Researcher: The target is a DUF2325 domain-containing protein from Geovibrionaceae: MKVSVVGGLSRMEKEYKNSFKDIGCKAKVFNTLNSSFEKSVKCSNCVVLLTTCSSHNMANKAKNICKKNDIPLIVVDKNSPQSVTGAIKNFFNCEDCAKAHECLVTRN

The starting minibinder has 89 residues: PTREELIEEVRRFLRREIRRLYPPGQARRLFRAAFGVARKKVRALVAEGISVEEVRRYILRELRRLVRLARRRRLSPFEMLFAVVDVLD

Computed backbone of the complex, before any changes:
Amino acid sequence: MKVSVVGGLSRMEKEYKNSFKDIGCKAKVFNTLNSSFEKSVKCSNCVVLLTTCSSHNMANKAKNICKKNDIPLIVVDKNSPQSVTGAIKNFFNCEDCAKAHECLVTRN
Amino acid sequence: PTREELIEEVRRFLRREIRRLYPPGQARRLFRAAFGVARKKVRALVAEGISVEEVRRYILRELRRLVRLARRRRLSPFEMLFAVVDVLD
């Protein structure tokens, strides 16, 4: 399963990729807009947006791509690799429809 | 059928079957992701020159198999998404 991490710290890229690999995901990390950003996000099965590490421009572009292409966008306010990988599982498995987004944002 | 008619048939099938398997919140989130994968696969196969009738037969067969697997094994929504990606991506 392919995941794009938007706003991840560049020095944490290896840790994010390793954490996602442990749950069977292939992750790409984007901390700047580059020429491959849109193509890579379009090819993702899921996108994680790190709100504390992303610019408004990156966040808005990721949101628009995900909306246009039916790609789930998961908003996370924690930067630890475990919080980021846990957010994907909880987003899909959380039973409380009204709190699914908030549950993912407030988890450590 | 046209490619777009097939895509709509796949949308209806997935929406119906996922709603039968999971509560409303889980079903909505899983459906969006699973339909995105299936739609991309339909478009890719048609772009390769496979007839819409052959693509329809393949896609619906695989989706029916995935629904039966999820029911039999009681897959979580996340596990179901992995199974869909494994087969169709």

Where do they meet?

Modeller: Binder helices 2 and 4 cover target Phe91, Phe92 and Asn93, extending to target Met1, Asn45 and Asp70. All structures and effects on binding here are computed predictions, not measurements.

Researcher: Each step changes the best binder so far, the parent sequence. What do R29N, L30E, F35L and L81V do?

Modeller: The modelled interaction gets much weaker, with no reliable placement. Binder Arg29 hydrogen-bonds to the backbone of target Phe91 and Cys94, which the shorter asparagine may not reach.

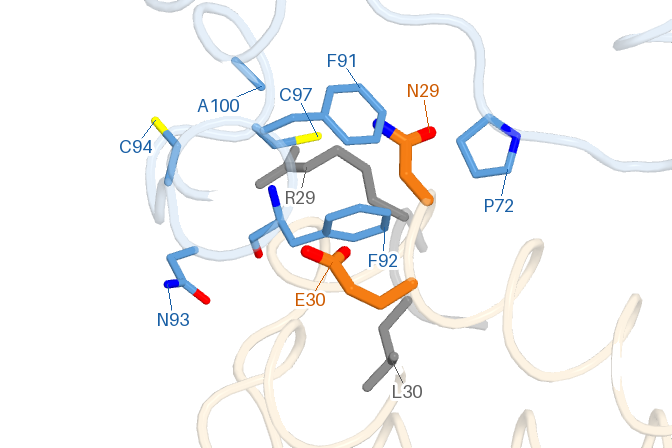
R29N and L30E overlaid on the parent's pose near target Phe91 and Cys94, with old side chains gray, new ones orange and target residues blue. Throughout, dashed lines are the polar contacts of just the one model drawn; the text follows the consensus of the predictions, so the two can differ.

Researcher: And Q26N, R29S and K40E?

Modeller: They greatly weaken the modelled interaction. Binder Asn26 still bonds to the target backbone, but Ser29 only rests against target Phe91 and Phe92, suggesting that arginine's hydrogen bonds matter.

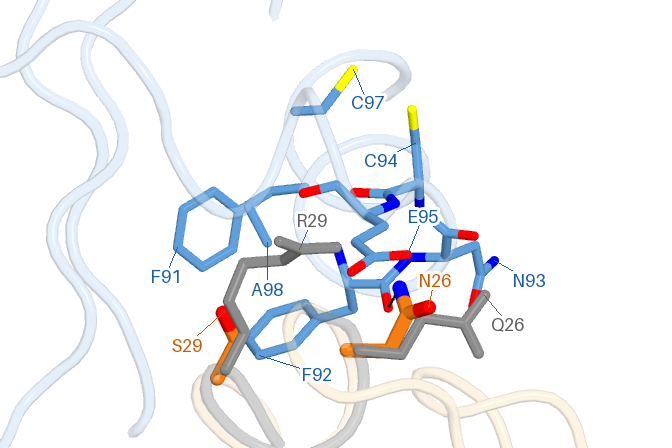
R29S and Q26N beside target Phe91, Phe92 and Asn93.

Researcher: What about Q26F, R29S, R39Y and F78L?

Modeller: The modelled interaction is far weaker and the pose uncertain. Three hydrogen-bonding side chains go, along with the binder's Phe78 ring, which lies against target Met1, Ile88, Lys89 and Phe92.

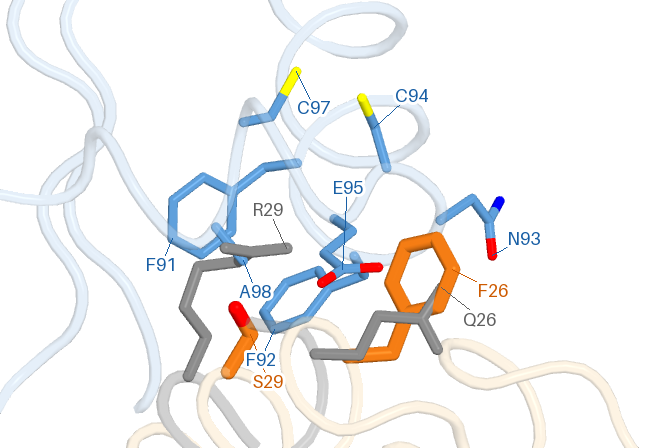
R29S and Q26F near target Phe91, Asn93 and Glu95.

Researcher: Next, R29E, L30Y, A33E and F78A?

Modeller: A much weaker modelled interaction results, without a dependable pose. Alanine removes the binder's Phe78 ring, while glutamate may bury a charge where binder Ala33 meets target Pro72 and Phe92.

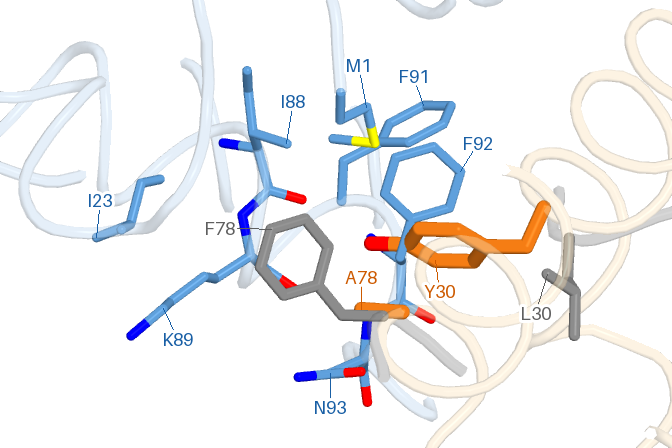
F78A and L30Y overlaid on the parent's pose near target Ile88 and Phe92.

Researcher: How do R28H, V37E and F82D fare?

Modeller: The modelled interaction hardly changes, so the parent sequence stays. Binder Asp82 trades ring packing for a bond to the target's Met1 backbone. Binder Glu37 bonds to target Asn45 as binder Asp89 lets go. These exchanges may cancel.

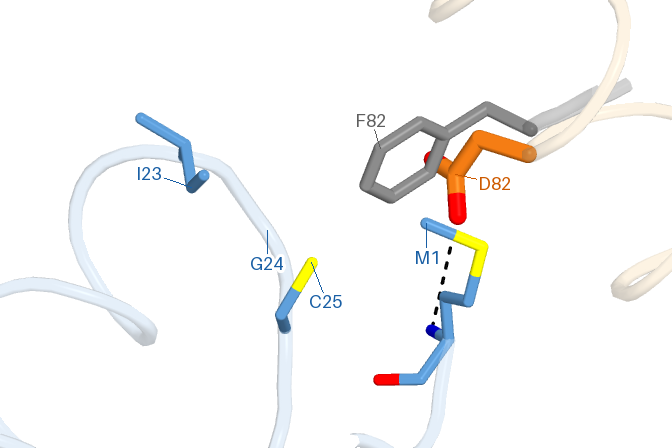
F82D beside target Met1, Gly24 and Cys25.

Researcher: What follows from R29Y, R39Q, K40R and F82Y?

Modeller: The modelled interaction weakens sharply. Binder Tyr29 touches target Phe91 without arginine's backbone bonds, and neutral Gln39 loses the binder's salt bridge to target Asp70. Either loss could contribute.

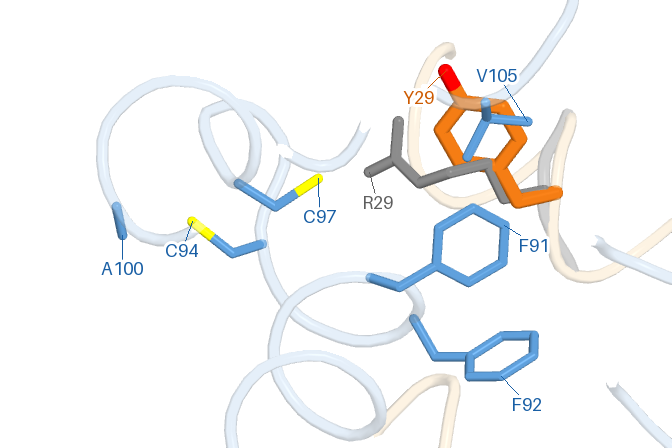
R29Y beside target Phe91 and Cys94.

Researcher: And R39Y, K40Y, S76K and F82M?

Modeller: The modelled interaction gets stronger, and all four enter the parent sequence. Binder Tyr40 bonds to the target's Lys42 backbone, Lys76 lies against target Asn93, and flexible Met82 retains packing with target Met1 and Gly24. Binder position 39 loses its contacts, so its arginine appears dispensable here.

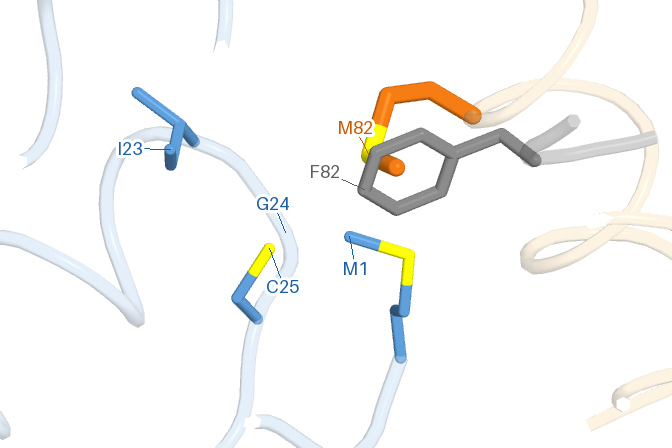
F82M beside target Met1 and Gly24.

Researcher: What happens with Q26K, R32Q and L81Q?

Modeller: The modelled interaction becomes far weaker, leaving no trustworthy pose. Glutamine cannot keep binder Arg32's salt bridge to target Asp70, and is a polar substitute for binder Leu81 against hydrophobic target Met1 and Phe92.

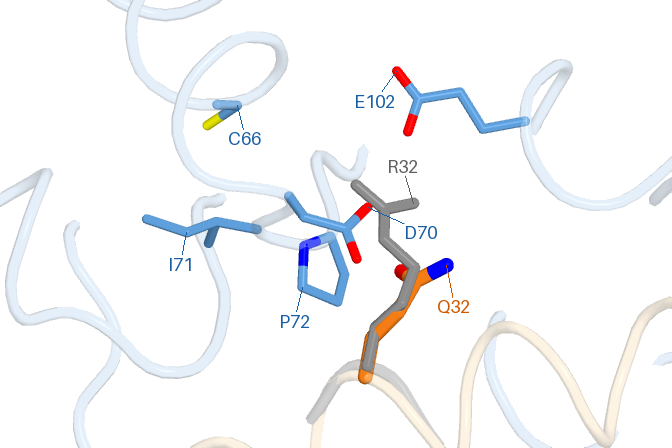
R32Q overlaid on the parent's pose near target Asp70 and Ile71.

Researcher: Then R29Q, P77W and F78K?

Modeller: That step greatly weakens the modelled interaction, and placement is uncertain. Binder Pro77 and Phe78 both sit against target Phe92, where tryptophan may crowd and charged lysine may substitute poorly for a ring.

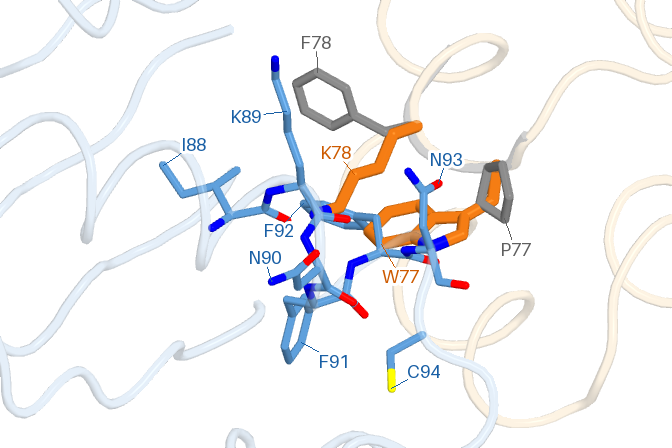
F78K and P77W overlaid on the parent's pose near target Phe92 and Asn93.

Researcher: How about A33D, Y40L and D89G?

Modeller: The modelled interaction is much weaker, with no settled pose. Aspartate probably puts a charge against target Phe92, and leucine lacks the hydrogen-bonding hydroxyl of binder Tyr40.

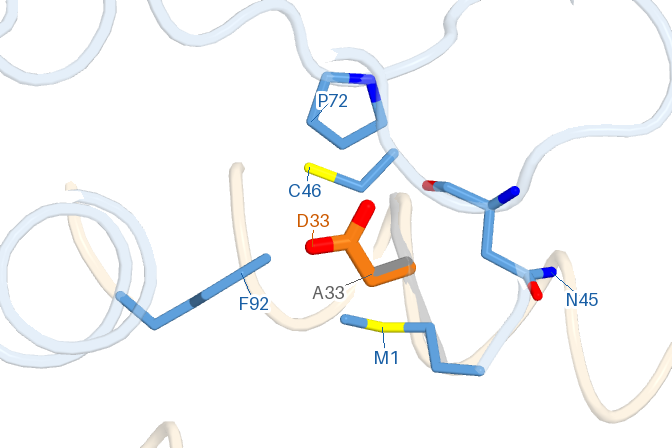
A33D overlaid on the parent's pose near target Pro72 and Phe92.

Researcher: And R29N, Y40R and F78R?

Modeller: Again the modelled interaction weakens severely, and the new contacts are unclear. Plausibly the binder loses both Arg29's reach to the target backbone and Phe78's hydrophobic fit against target Ile23, Ile88 and Phe92.

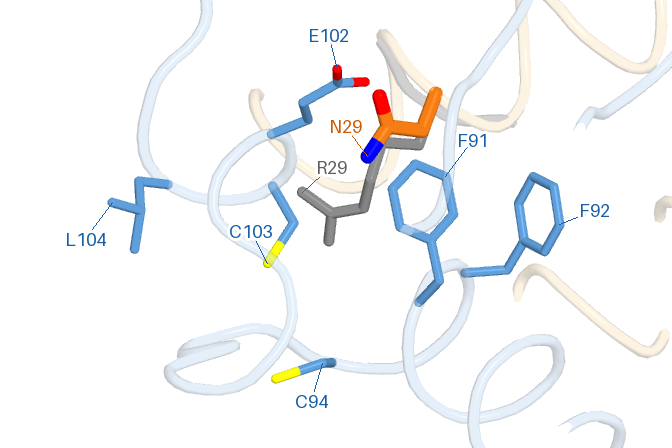
R29N overlaid on the parent's pose near target Phe91 and Cys94.

Researcher: What do P23L, G36R and A47S do?

Modeller: They strengthen the modelled interaction and are carried forward. Where glycine offers no side chain, binder Arg36 bonds to the backbone of target Lys42, Ser44 and Asn69, though binder Tyr40 loses its contacts. Binder Leu23 newly touches target Glu95, while Ser47 makes no steady contact. The arginine is a plausible contributor, but isn't tested alone.

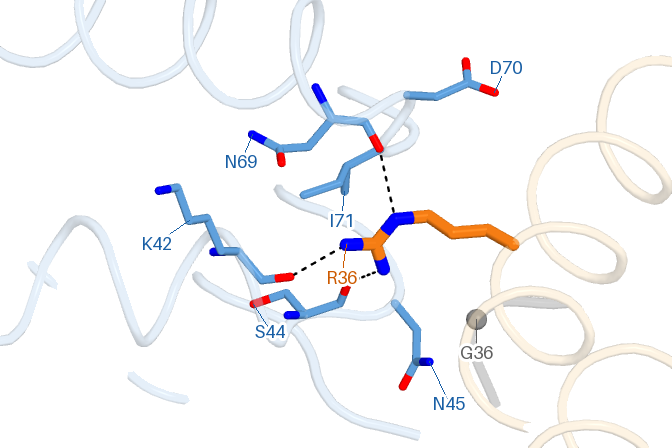
G36R beside target Lys42, Ser44 and Asn69.

Researcher: Next, Q26D, L81P and V85L?

Modeller: The modelled interaction gets far weaker, without a reliable pose. Proline may distort binder helix 4 where it meets target Met1 and Phe92, and binder Asp26 could repel target Glu95.

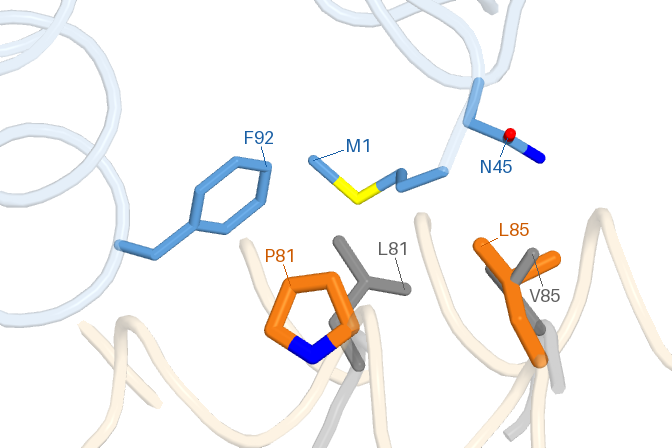
V85L and L81P overlaid on the parent's pose near target Met1, Asn45 and Phe92.

Researcher: What about L23K, Q26R and D89E?

Modeller: The modelled interaction holds about level, and none is kept. Binder Lys23 and Arg26 form salt bridges with target Glu95, as does binder Glu89 with target Lys2. The contacts don't explain the lack of gain.

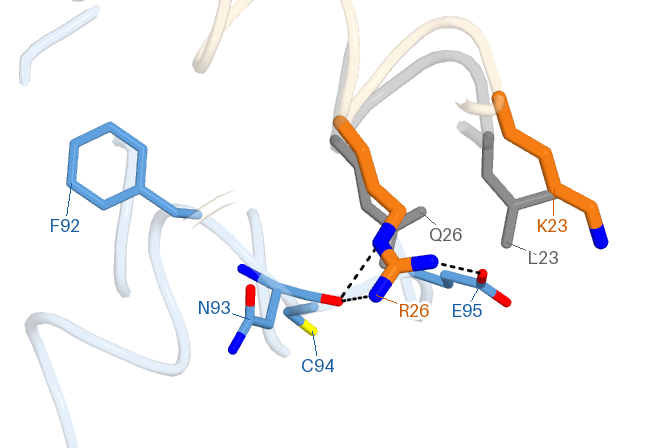
Q26R and L23K beside target Asn93 and Glu95.

Researcher: And L23F, A38V and M82K?

Modeller: A stronger modelled interaction makes this the parent sequence. Binder Lys82 keeps methionine's contact with target Gly24, adds target Met1 and bonds to the target's Ile23 backbone, so a long chain with a polar tip seems to suit. Binder Phe23 still touches target Glu95, and Val38 has no steady contact. Their separate contributions are unknown.

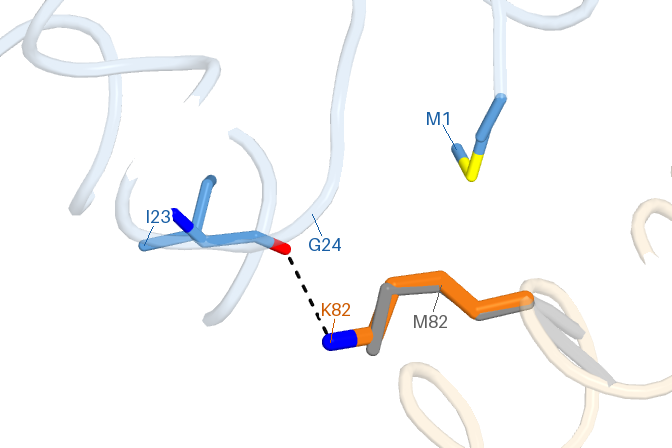
M82K beside target Met1, Ile23 and Gly24.

Researcher: How do F23P, Y40K, V46L and L60F fare?

Modeller: They leave the modelled interaction essentially unchanged and aren't adopted. Binder Pro23 preserves the contact with target Glu95, and the other three positions scarcely engage the target before or after.

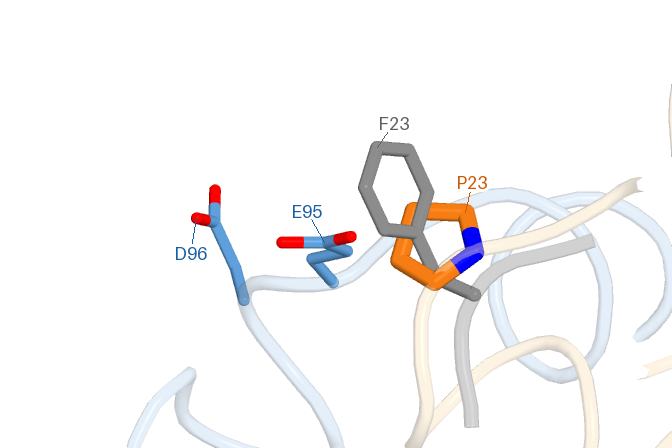
F23P beside target Glu95 and Asp96.

Researcher: Then L30I, L81V and D89N?

Modeller: The modelled interaction gets weaker. Binder Asn89 loses aspartate's salt bridge to target Lys2 and hydrogen bond to target Asn45. Binder Val81 still meets target Met1 and Phe92, but may fill the space less well.

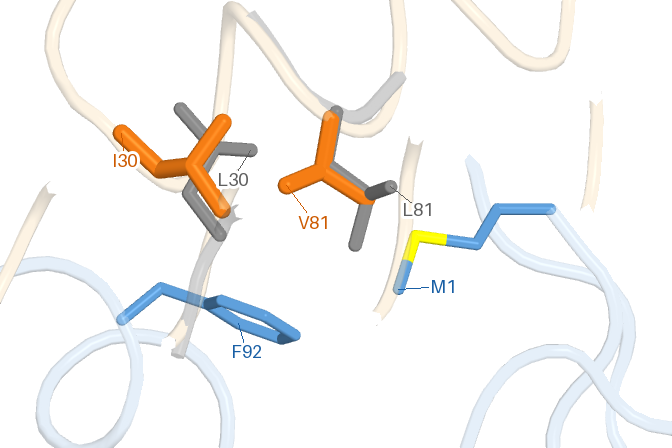
L81V and L30I beside target Met1 and Phe92.

Researcher: What of G25Q, V85T and D89N?

Modeller: The modelled interaction is about the same, so the parent sequence stands. Binder Gln25 gains contact with target Cys97, and Thr85 packs as valine does. Binder Asn89 bonds to target Asn45 without the salt bridge, suggesting that losing this bridge doesn't alone explain the previous step.

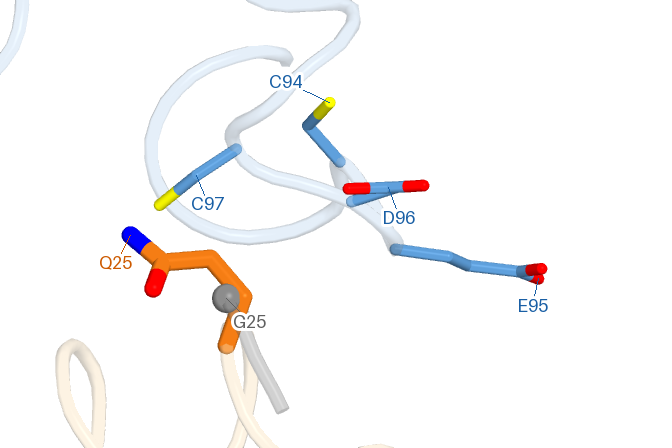
G25Q beside target Glu95 and Cys97.

Researcher: And A33S, F78L and L81Q?

Modeller: The modelled interaction weakens greatly, and the binder cannot be placed with confidence. All three original side chains touch target Phe92, so a lost ring and added polarity probably spoil this hydrophobic cluster.

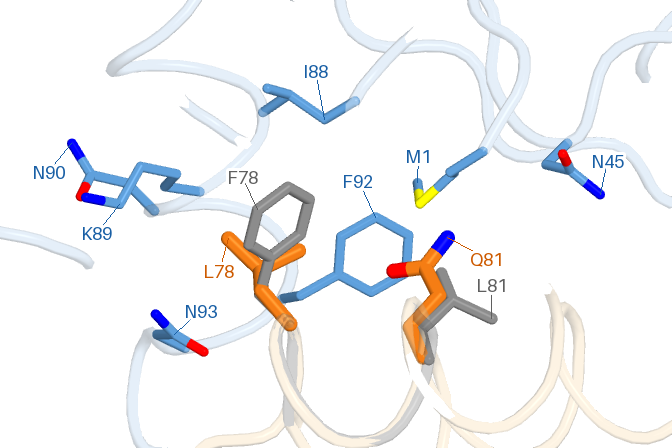
F78L and L81Q overlaid on the parent's pose near target Met1, Ile88 and Phe92.

Researcher: Which design is best overall?

Modeller: The one carrying P23F, G36R, A38V, R39Y, K40Y, A47S, S76K and F82K, with a confidently predicted interface and a far stronger modelled interaction than the start: PTREELIEEVRRFLRREIRRLYFPGQARRLFRAAFRVVYYKVRALVSEGISVEEVRRYILRELRRLVRLARRRRLKPFEMLKAVVDVLD

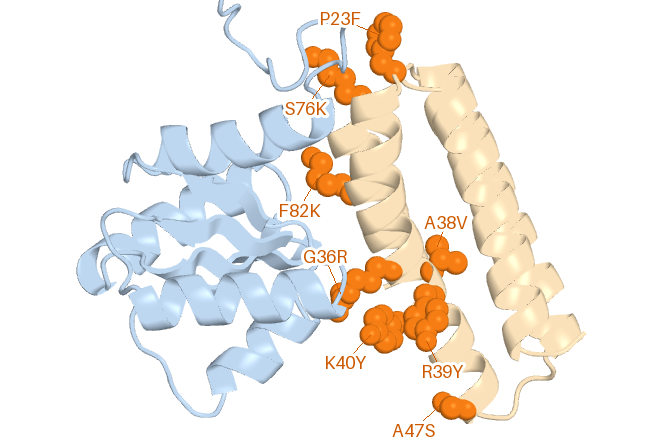
The final complex, target pale blue and binder pale orange, with side chains that differ from the start as orange spheres.

Researcher: What does this target want from a binder?

Modeller: The predictions favor a nonpolar cluster around target Phe92 and Met1, built from the binder's aromatic Phe78, aliphatic Leu81 and small Ala33, with Pro77 and Val85 alongside. Around it, they favor long hydrogen-bond donors that reach the target backbone: binder Arg29, Arg36 and Lys82, supported by Gln26. Binder positions 23, 40, 82 and 89 accept some variety, and extra salt bridges to target Glu95 bring no evident gain.

They disfavor replacing binder Arg29 or Phe78, shortening Leu81, or putting polar groups at binder positions 33 and 81. Because the replacements always come in groups, each of these preferences is an inference.